# An antibody Fv against ThiS: reading the interface

The starting design was an antibody Fv modelled against ThiS, a thiamine biosynthesis protein from Vibrionaceae. It met the target mainly through CDR-H2, with CDR-H3 and CDR-L3 alongside.

Target sequence: MTTTTAIQIRVNDKPVEIPADDTTLSALLTQLAMPLDATAVALNDEIVARSAWDATVLSAGDRIALFQAIAGG

Starting design: VH: QVQLVQSGAEVKKPGASVKVSCKASGYTFEKYYMNWMRQAPGQGLEWMGWIHLYLGLATYADKFQGRVTFTLDTSISTAYMELSRLRSDDTAVYYCARGITPDDFYRNNSAIWGQGTLVTVSS VL: DVVMTQSPLSLPVTLGQPASISCRSSQSVLDSDGKNYLHWYLQKPGQSPQLLIYLASNRASGVPDRFSGSGSGTDFTLKISRVEAEDVGVYYCMQGLHVPYTFGQGTKLEIK

Folding the sequences together gives this model.
């Protein structure tokens, strides 16, 4: 008996499941179809720069905040 | 069959607000996002923003920031667009639109459009 | 904002003849995933817009094969191999990579 494993995280206080075989922030944002050049990300209340998204691995129970990245002006 | 049905035409005075509804039928509402566009009479299309139907996260074009709000009522599969402090150049047909499948979501395209809602702003 | 520039803005065509519409973006719409986030819509008179081509070259379901899209990066073309009466309307290109998403000015295709 084989099941697909997933971890559960919270995104903007909503439960989201992601496949355990790719748990990066980049994979999450792709799964949610976020516009990458207009999205800001906080992981457990700390901002994660876009340059670190590919290397940032999520764990079950992580809290992710997504919001519109607003340019000054 | 997926359809988007919008509320009827509105006539408003400058300074008022308008709220346009967009009801989805025949499908699971929360697996998609909803785009909002407008088209002034005889003019081209303008993207106003979108809202993620599960997360409720809205992204607004800078031009509308501070005047437009997107909201959801998931119990009736309905998205709303509210535009405040109306002025005459807000006269337009307003459209809601979304993709055909959940994975069309990442393609940033809109394949299913509502019928449009004419909003006229005049003194 | 990414400016999408279409040419021509008015396109009178004889029935059965080919038509071609150009769309240029002020920034590349080619993403790191290798896809061009460039879409084409047709708005027939009195109707809502309808998707014709997505991701530069893919025909949407139900779109006749006389419509084709090509291009990459900043330069894109929509071609109609033989114009039919039902093709009348305004054609828009749209980029879906950079927020705010933006449309070209539109190309009004008419039968002359």
């Amino acid at each position: 008996m084989t099941t697909t494993t997933a971890i559960q995280i919270r995104v903007n206080d909503k439960p989201v499941e992601i496949p355990a075989d790719d748990t990066t922030l980049s994979a999450l944002l792709t799964q949610l179809a976020m516009p990458l050049d207009a999205t800001a990300v906080a992981l457990n209340d700390e901002i994660v720069a876009r340059s670190a998204w590919d290397a940032t691995v999520l764990s079950a129970g992580d809290r992710i905040a997504l919001f519109q990245a607003i340019a000054g002006g | 069959q997926v359809q988007l049905v919008q509320s009827g035409a509105e006539v408003k005075k400058p300074g008022a607000s308008v709220k346009v509804s967009c009801k989805a039928s025949g499908y699971t509402f929360e697996k998609y996002y909803m785009n909002w566009m407008r088209q002034a009479p005889g003019q081209g299309l303008e993207w106003m923003g979108w809202i993620h139907l599960y997360l409720g996260l809205a992204t607004y074009a800078d031009k509308f920031q501070g005047r437009v709000t997107f909201t959801l009522d998931t119990s009736i599969s309905t998205a709303y667009m509210e535009l405040s402090r109306l002025r005459s150049d807000d006269t337009a047909v307003y459209y809601c639109a979304r993709g055909i499948t959940p994975d069309d979501f990442y393609r940033n395209n809109s394949a299913i459009w509502g019928q449009g809602t004419l909003v006229t702003v005049s003194s | 904002d990414v400016v999408m520039t279409q040419s021509p803005l008015s396109l009178p065509v004889t029935l059965g003849q080919p038509a071609s519409i150009s769309c240029r973006s002020s920034q590349s719409v080619l993403d790191s995933d290798g896809k061009n986030y460039l879409h084409w819509y047709l708005q027939k008179p009195g109707q809502s817009p309808q998707l014709l081509i997505y991701l530069a070259s893919n025909r949407a379901s139900g779109v006749p094969d006389r419509f084709s899209g090509s291009g990459s990066g900043t330069d894109f073309t929509l071609k109609i191999s033989r114009v039919e009466a039902e093709d009348v309307g305004v054609y828009y290109c749209m980029q879906g990579l950079h927020v705010p998403y933006t449309f070209g000015q539109g190309t009004k295709l008419e039968i002359k």

Binder residues carry the prefix H: or L: for the heavy or light chain, and target residues carry none. Numbering runs sequentially along each chain and follows no antibody scheme. All structures and effects described here were computed, and none was confirmed by experiment.

CDR-H2 lay across target strands bearing V11, K14 and P15 on one side and L66 to Q68 on the other. It also reached the helical L32 and the loop that follows, from A33 to A38. CDR-H3 met that loop at A33, and CDR-L3 met it at P35, D37 and A38. This design was the initial lead, and each mutant was made from the current lead and compared with it.

## CDR-H2 and the strands around K14

The first mutant carried H:Y54R, replacing a tyrosine that rested against K14 and hydrogen-bonded to the backbone of P15. The mutation was predicted to be very harmful. The Fv could no longer be placed reliably, so the arginine's contacts were unknown. Exchanging a flat ring for a positive charge beside a lysine plausibly cost packing and added repulsion.

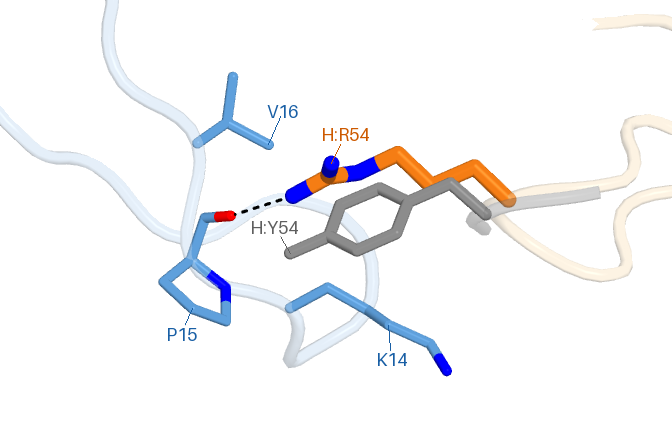
H:Y54R beside target K14, P15 and V16, with the old side chain in gray, the new one in orange and target residues in blue. Dashes in these pictures mark polar contacts in a single prediction; only those that persist from model to model count as bonds in the text.

Next came H:L55G with H:A58V. The leucine had nestled against V11 and K14, while the alanine only grazed Q68. Together they were expected to hurt binding badly, and no dependable complex emerged. Glycine may have left a hydrophobic gap and loosened the loop, although the bulkier valine could also have contributed.

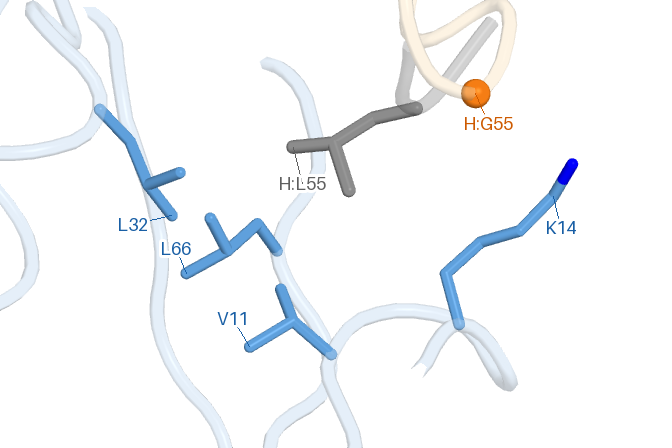
H:L55G near target V11, K14, L32 and L66, with the mutant overlaid on the earlier design's pose.

H:Y54H put a different ring in place of the tyrosine that touched K14 and the P15 backbone. This was predicted to impair binding, though less severely than arginine, and the starting design remained the current lead. The binding geometry was again uncertain. Histidine, being shorter and more polar, probably could not both cover the lysine's aliphatic stem and reach the backbone.

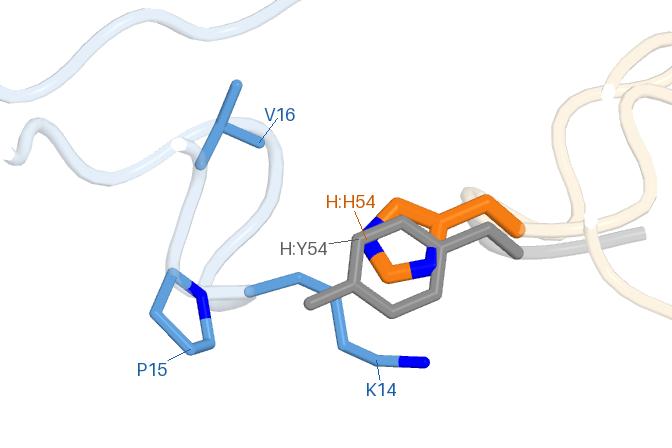
H:Y54H with target K14, P15 and V16.

## CDR-H2 near F67 and CDR-L3 near D37

H:L57Y was combined with L:H98K. The leucine had lain against M34, L66 and F67, and the histidine had hydrogen-bonded to D37. The pair was predicted to improve binding greatly, and both mutations were carried into the current lead.

H:Y57 kept the leucine's hydrophobic partners, added contact with T39, and hydrogen-bonded to T39 and the backbone of F67. Nearby, H:L55 now reached L32. L:K98 hardly met D37, despite their opposite charges. The contacts suggested that tyrosine suited a hydrophobic patch with polar groups at its edge, but this mutant alone could not apportion the credit.

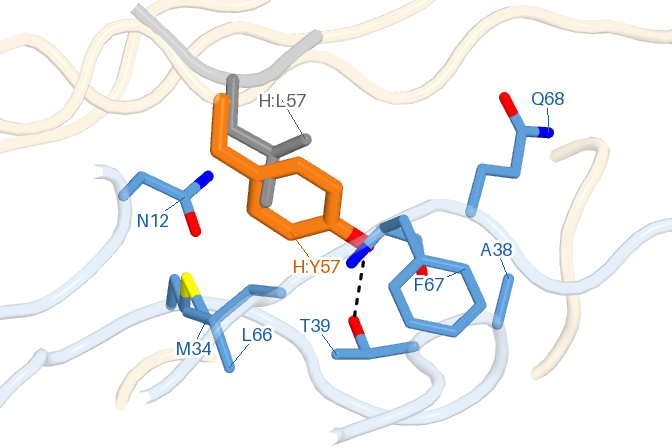
H:L57Y among target residues including M34, T39, L66 and F67.

The following mutant paired H:Y57L with L:V99L. The tyrosine had held its hydrogen bonds to T39 and F67, while the valine had touched A38 and bonded through its own backbone to D37. A large loss of binding was predicted from this harmful combination. The Fv shifted, H:L57 retained only L66 and F67, and L:L99 met A71. H:L55 also lost L32, and the backbone of framework residue H:Y60 lost its hydrogen bond to Q68. Either mutation might have displaced the Fv.

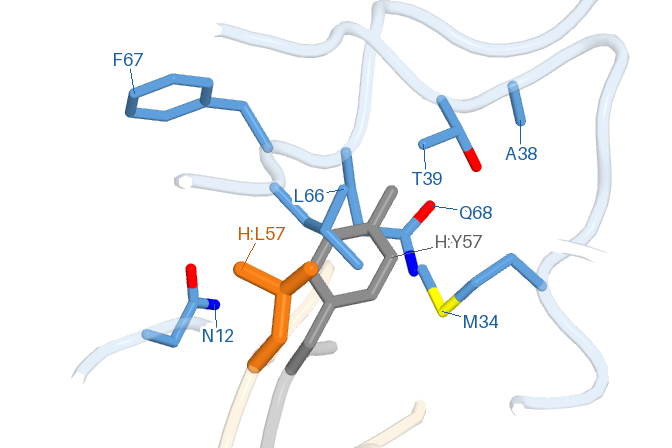
H:Y57L in the site formed by target M34, T39, L66, F67 and their neighbours.

H:Y57E alone replaced the same tyrosine, seated among M34, T39, L66 and F67. It was expected to hurt severely, and the model gave no trustworthy arrangement. Glutamate can accept hydrogen bonds, but it lacks the ring, and burying its charge among hydrophobic side chains was probably costly.

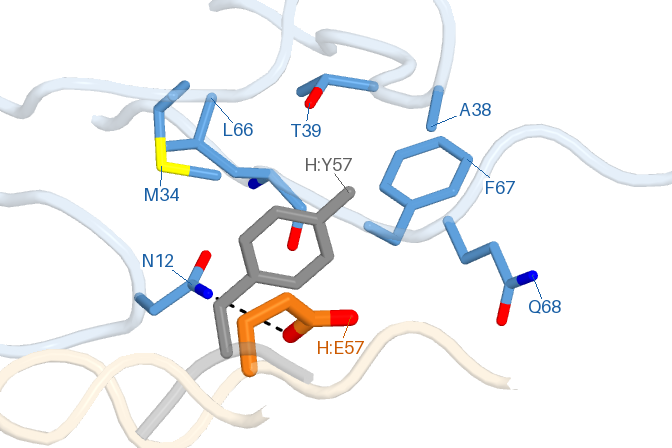
H:Y57E with nearby target residues, including M34, T39, L66 and F67.

## Around the A33 to A38 loop

H:W50M and H:Y106M exchanged aromatic residues in CDR-H2 and CDR-H3. In the current lead, the tryptophan had touched M34 and P35, and the tyrosine A33 and M34. The double mutation was predicted to be harmless but brought no clear gain, so it was not kept. H:M50 still met P35, whereas H:M106 had no lasting partner. H:Y57 gained contact with Q68, and H:Q65 lost a hydrogen bond to it. Neither ring seemed indispensable, perhaps because methionine preserved enough hydrophobic bulk at H:50.

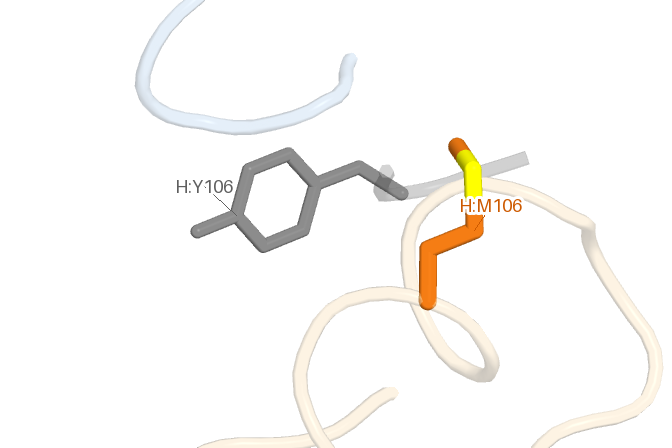
H:Y106M, with the old binder overlaid on the new pose and no target residue near enough to draw.

L:L97Y altered a CDR-L3 leucine that only brushed D37. This mutation was predicted to be helpful and joined the current lead. The tyrosine likewise only brushed D37, and the hydrogen bond from H:Q65 to Q68 disappeared, so the contacts did not explain the gain. An indirect effect on the shape of CDR-L3 was possible.

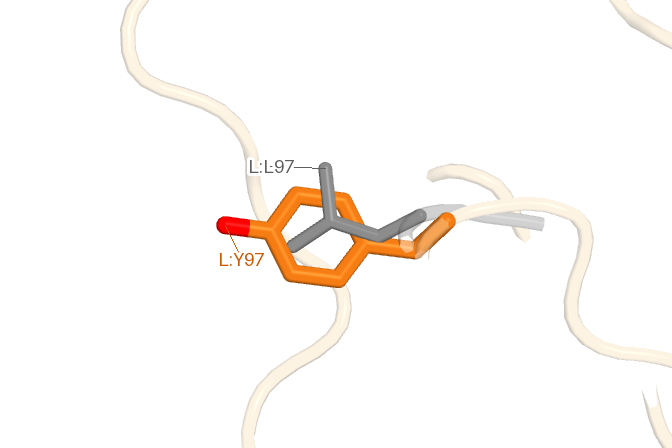
L:L97Y, with no target residue close enough to be shown.

## Across CDR-H2 and its neighbouring loops

H:L55F enlarged the leucine that lay against V11, K14 and L32. Binding was predicted to be strongly impaired. Yet phenylalanine kept those partners and added V16 and M34, while H:Y57 picked up Q68. The contacts alone did not account for the result. The rigid ring may have fitted with strain, and touching more of the target evidently did not guarantee a better design.

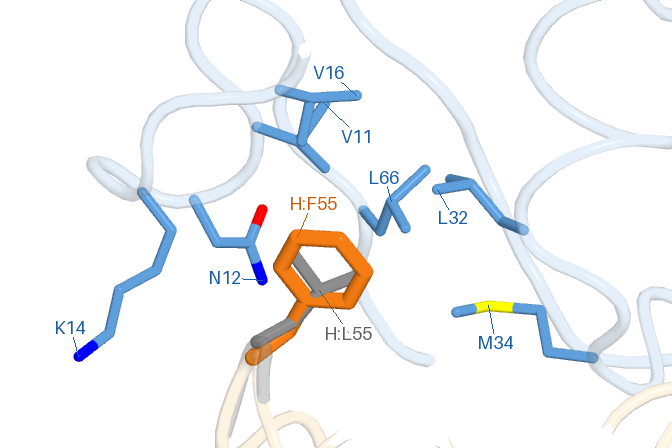
H:L55F among target residues including V11, K14, V16, L32 and M34.

In CDR-L3, L:Y101R replaced a tyrosine that leaned on P35 and D37 and hydrogen-bonded to the aspartate. The change was expected to hurt greatly. Arginine made only glancing contact with P35 and formed no salt bridge to D37, although H:Y57 again gained Q68. A complementary charge apparently could not substitute for a ring that covered the proline and positioned a hydroxyl.

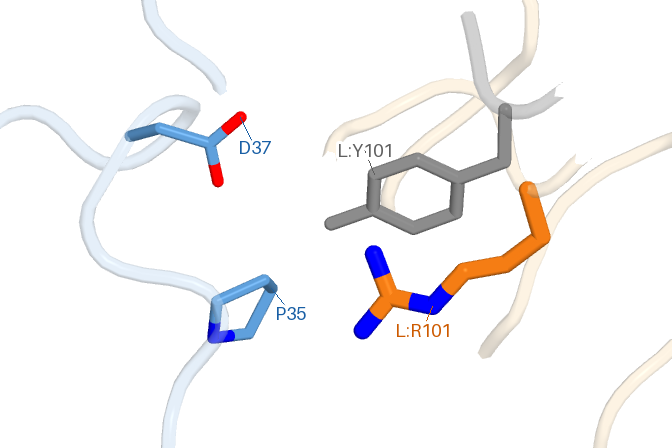
L:Y101R beside target P35 and D37.

H:Y57L then appeared on its own, removing the ring that met M34, T39, L66 and F67 along with its hydrogen-bonding hydroxyl. It was predicted to be very harmful, and the complex could not be modelled with confidence. Because L:K98 and L:Y97 stayed in place, this mutant isolated the value of tyrosine over leucine in the current lead. It also supported the inference that H:L57Y had driven much of the gain seen when it arrived with L:H98K.

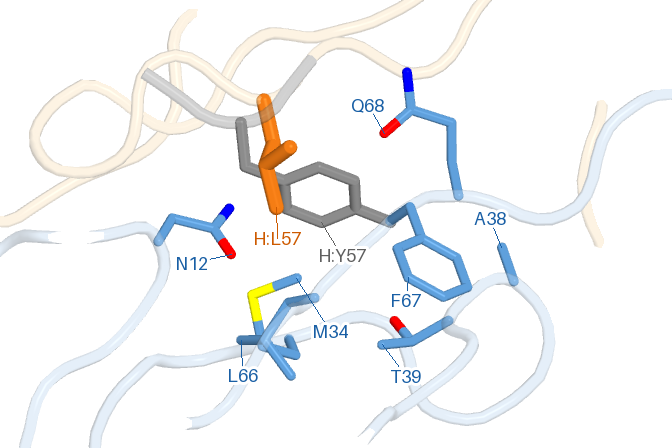
H:Y57L facing target residues including M34, T39, L66 and F67.

H:W50S cut back the tryptophan that covered M34 and P35. The prediction was for impaired binding, and the current lead stood. Serine scarcely reached P35. Elsewhere, H:Y57 gained a hydrogen bond to the Q68 backbone and L:V99 settled against D37, without making up the loss. Taken with the tolerated methionine mutant, this suggested that H:50 needed hydrophobic bulk more than aromaticity.

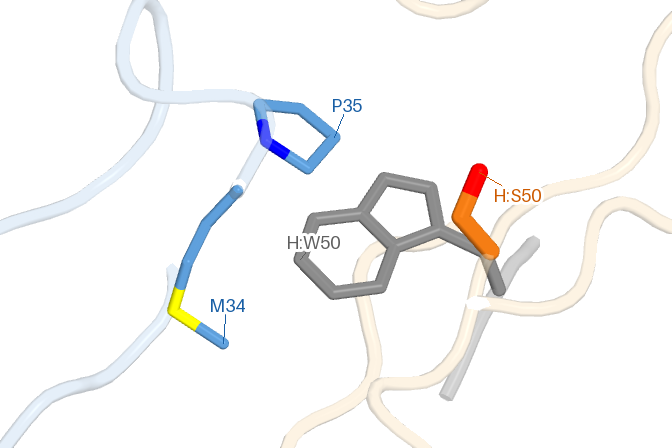
H:W50S next to target M34 and P35.

Another mutant joined H:Y33I in CDR-H1 with H:L55D. The tyrosine had rested on M34 and P35, and the leucine on V11, K14 and L32. These mutations were expected to hurt binding sharply, and no reliable placement was found. Aspartate probably suited the hydrophobic site poorly even with K14 nearby, and isoleucine may have covered less of the target loop. Their effects could not be separated.

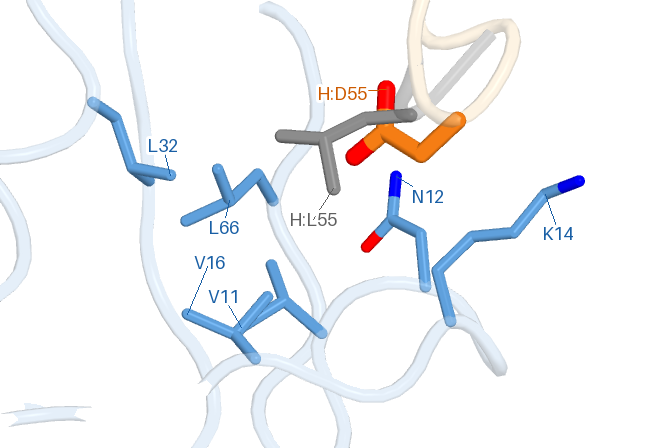
H:L55D near target residues including V11, K14 and L32, with the mutant superimposed on the earlier design's pose.

L:Y101M put a flexible, nonpolar side chain in place of the tyrosine that contacted P35 and hydrogen-bonded to D37. It was predicted to be highly harmful. Methionine found no consistent contact with the target. H:Y33 lost P35 and bonded to the L32 backbone, while H:Q65 regained its bond to Q68. As with arginine, the likely problem was the loss of ring packing together with a well-placed hydroxyl.

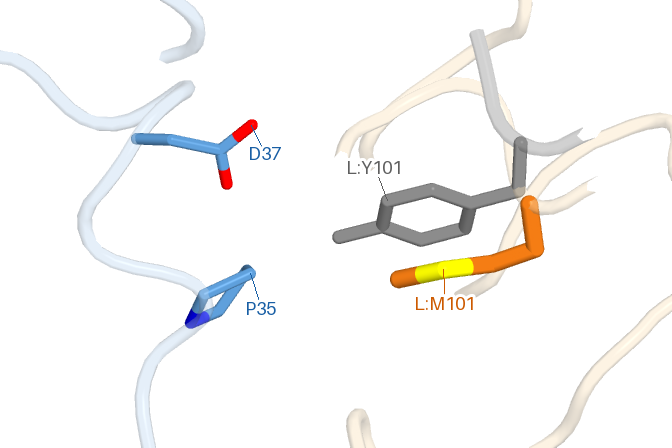
L:Y101M with target P35 and D37.

H:Y57L was also combined with L:Y97D. The heavy-chain tyrosine had engaged M34, T39, L66 and F67, while the light-chain one had only skimmed D37. This pair was predicted to impair binding greatly and was not kept. H:L57 held only L66 and F67, and L:D97 had no stable partner. H:W50 and H:H52 lost M34, and L:V99 lost its backbone bond to D37, while H:Y33 gained packing and a backbone hydrogen bond at A33. Losing H:Y57 could have sufficed, so any repulsion between L:D97 and D37 remained conjecture.

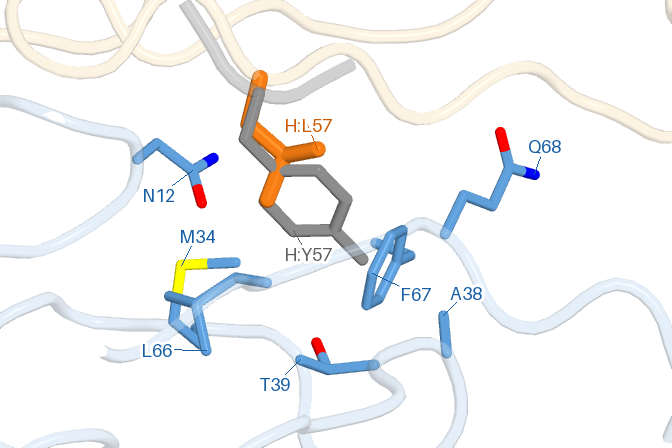
H:Y57L shown against target M34, T39, L66, F67 and surrounding residues.

## The whole interface

The best design carried H:L57Y, L:L97Y and L:H98K. It was predicted to bind far better than the start, and its interface was modelled with confidence.

Final design: VH: QVQLVQSGAEVKKPGASVKVSCKASGYTFEKYYMNWMRQAPGQGLEWMGWIHLYLGYATYADKFQGRVTFTLDTSISTAYMELSRLRSDDTAVYYCARGITPDDFYRNNSAIWGQGTLVTVSS VL: DVVMTQSPLSLPVTLGQPASISCRSSQSVLDSDGKNYLHWYLQKPGQSPQLLIYLASNRASGVPDRFSGSGSGTDFTLKISRVEAEDVGVYYCMQGYKVPYTFGQGTKLEIK

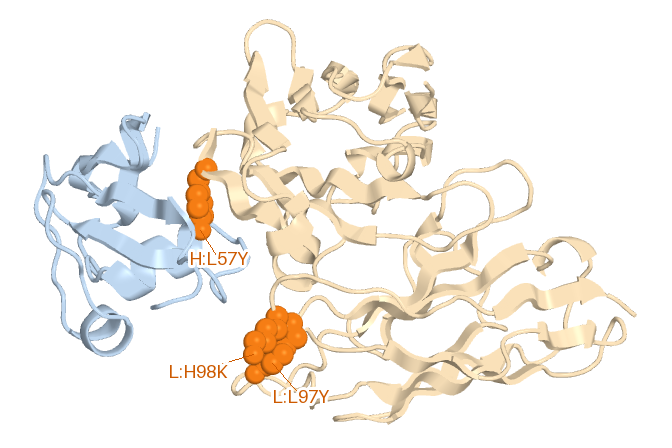
The whole final complex, with the target in pale blue, the binder in pale orange and side chains that differ from the start as orange spheres.

The predictions favored tyrosines that combined packing with hydrogen bonding: H:Y57 at M34, T39, L66 and F67, H:Y54 at K14 and P15, and L:Y101 at P35 and D37. Every replacement tried at these positions fared worse. At H:55 they favored leucine, a medium-sized aliphatic side chain, against V11, K14 and L32. Over M34 and P35 they favored hydrophobic bulk at H:50, with H:Y33 and H:H52 alongside.

H:T59 and the H:Y60 backbone held Q68, and L:V99 held D37 and A38, though none was changed alone. Tyrosine was preferred to leucine at L:97 for unclear reasons, and the separate value of L:K98 was unknown. The changes to avoid, according to the predictions, were charged or aliphatic substitutes like those tried at the key tyrosines, histidine at H:54, a small polar residue at H:50, and phenylalanine at H:55, where glycine and aspartate were also suspect.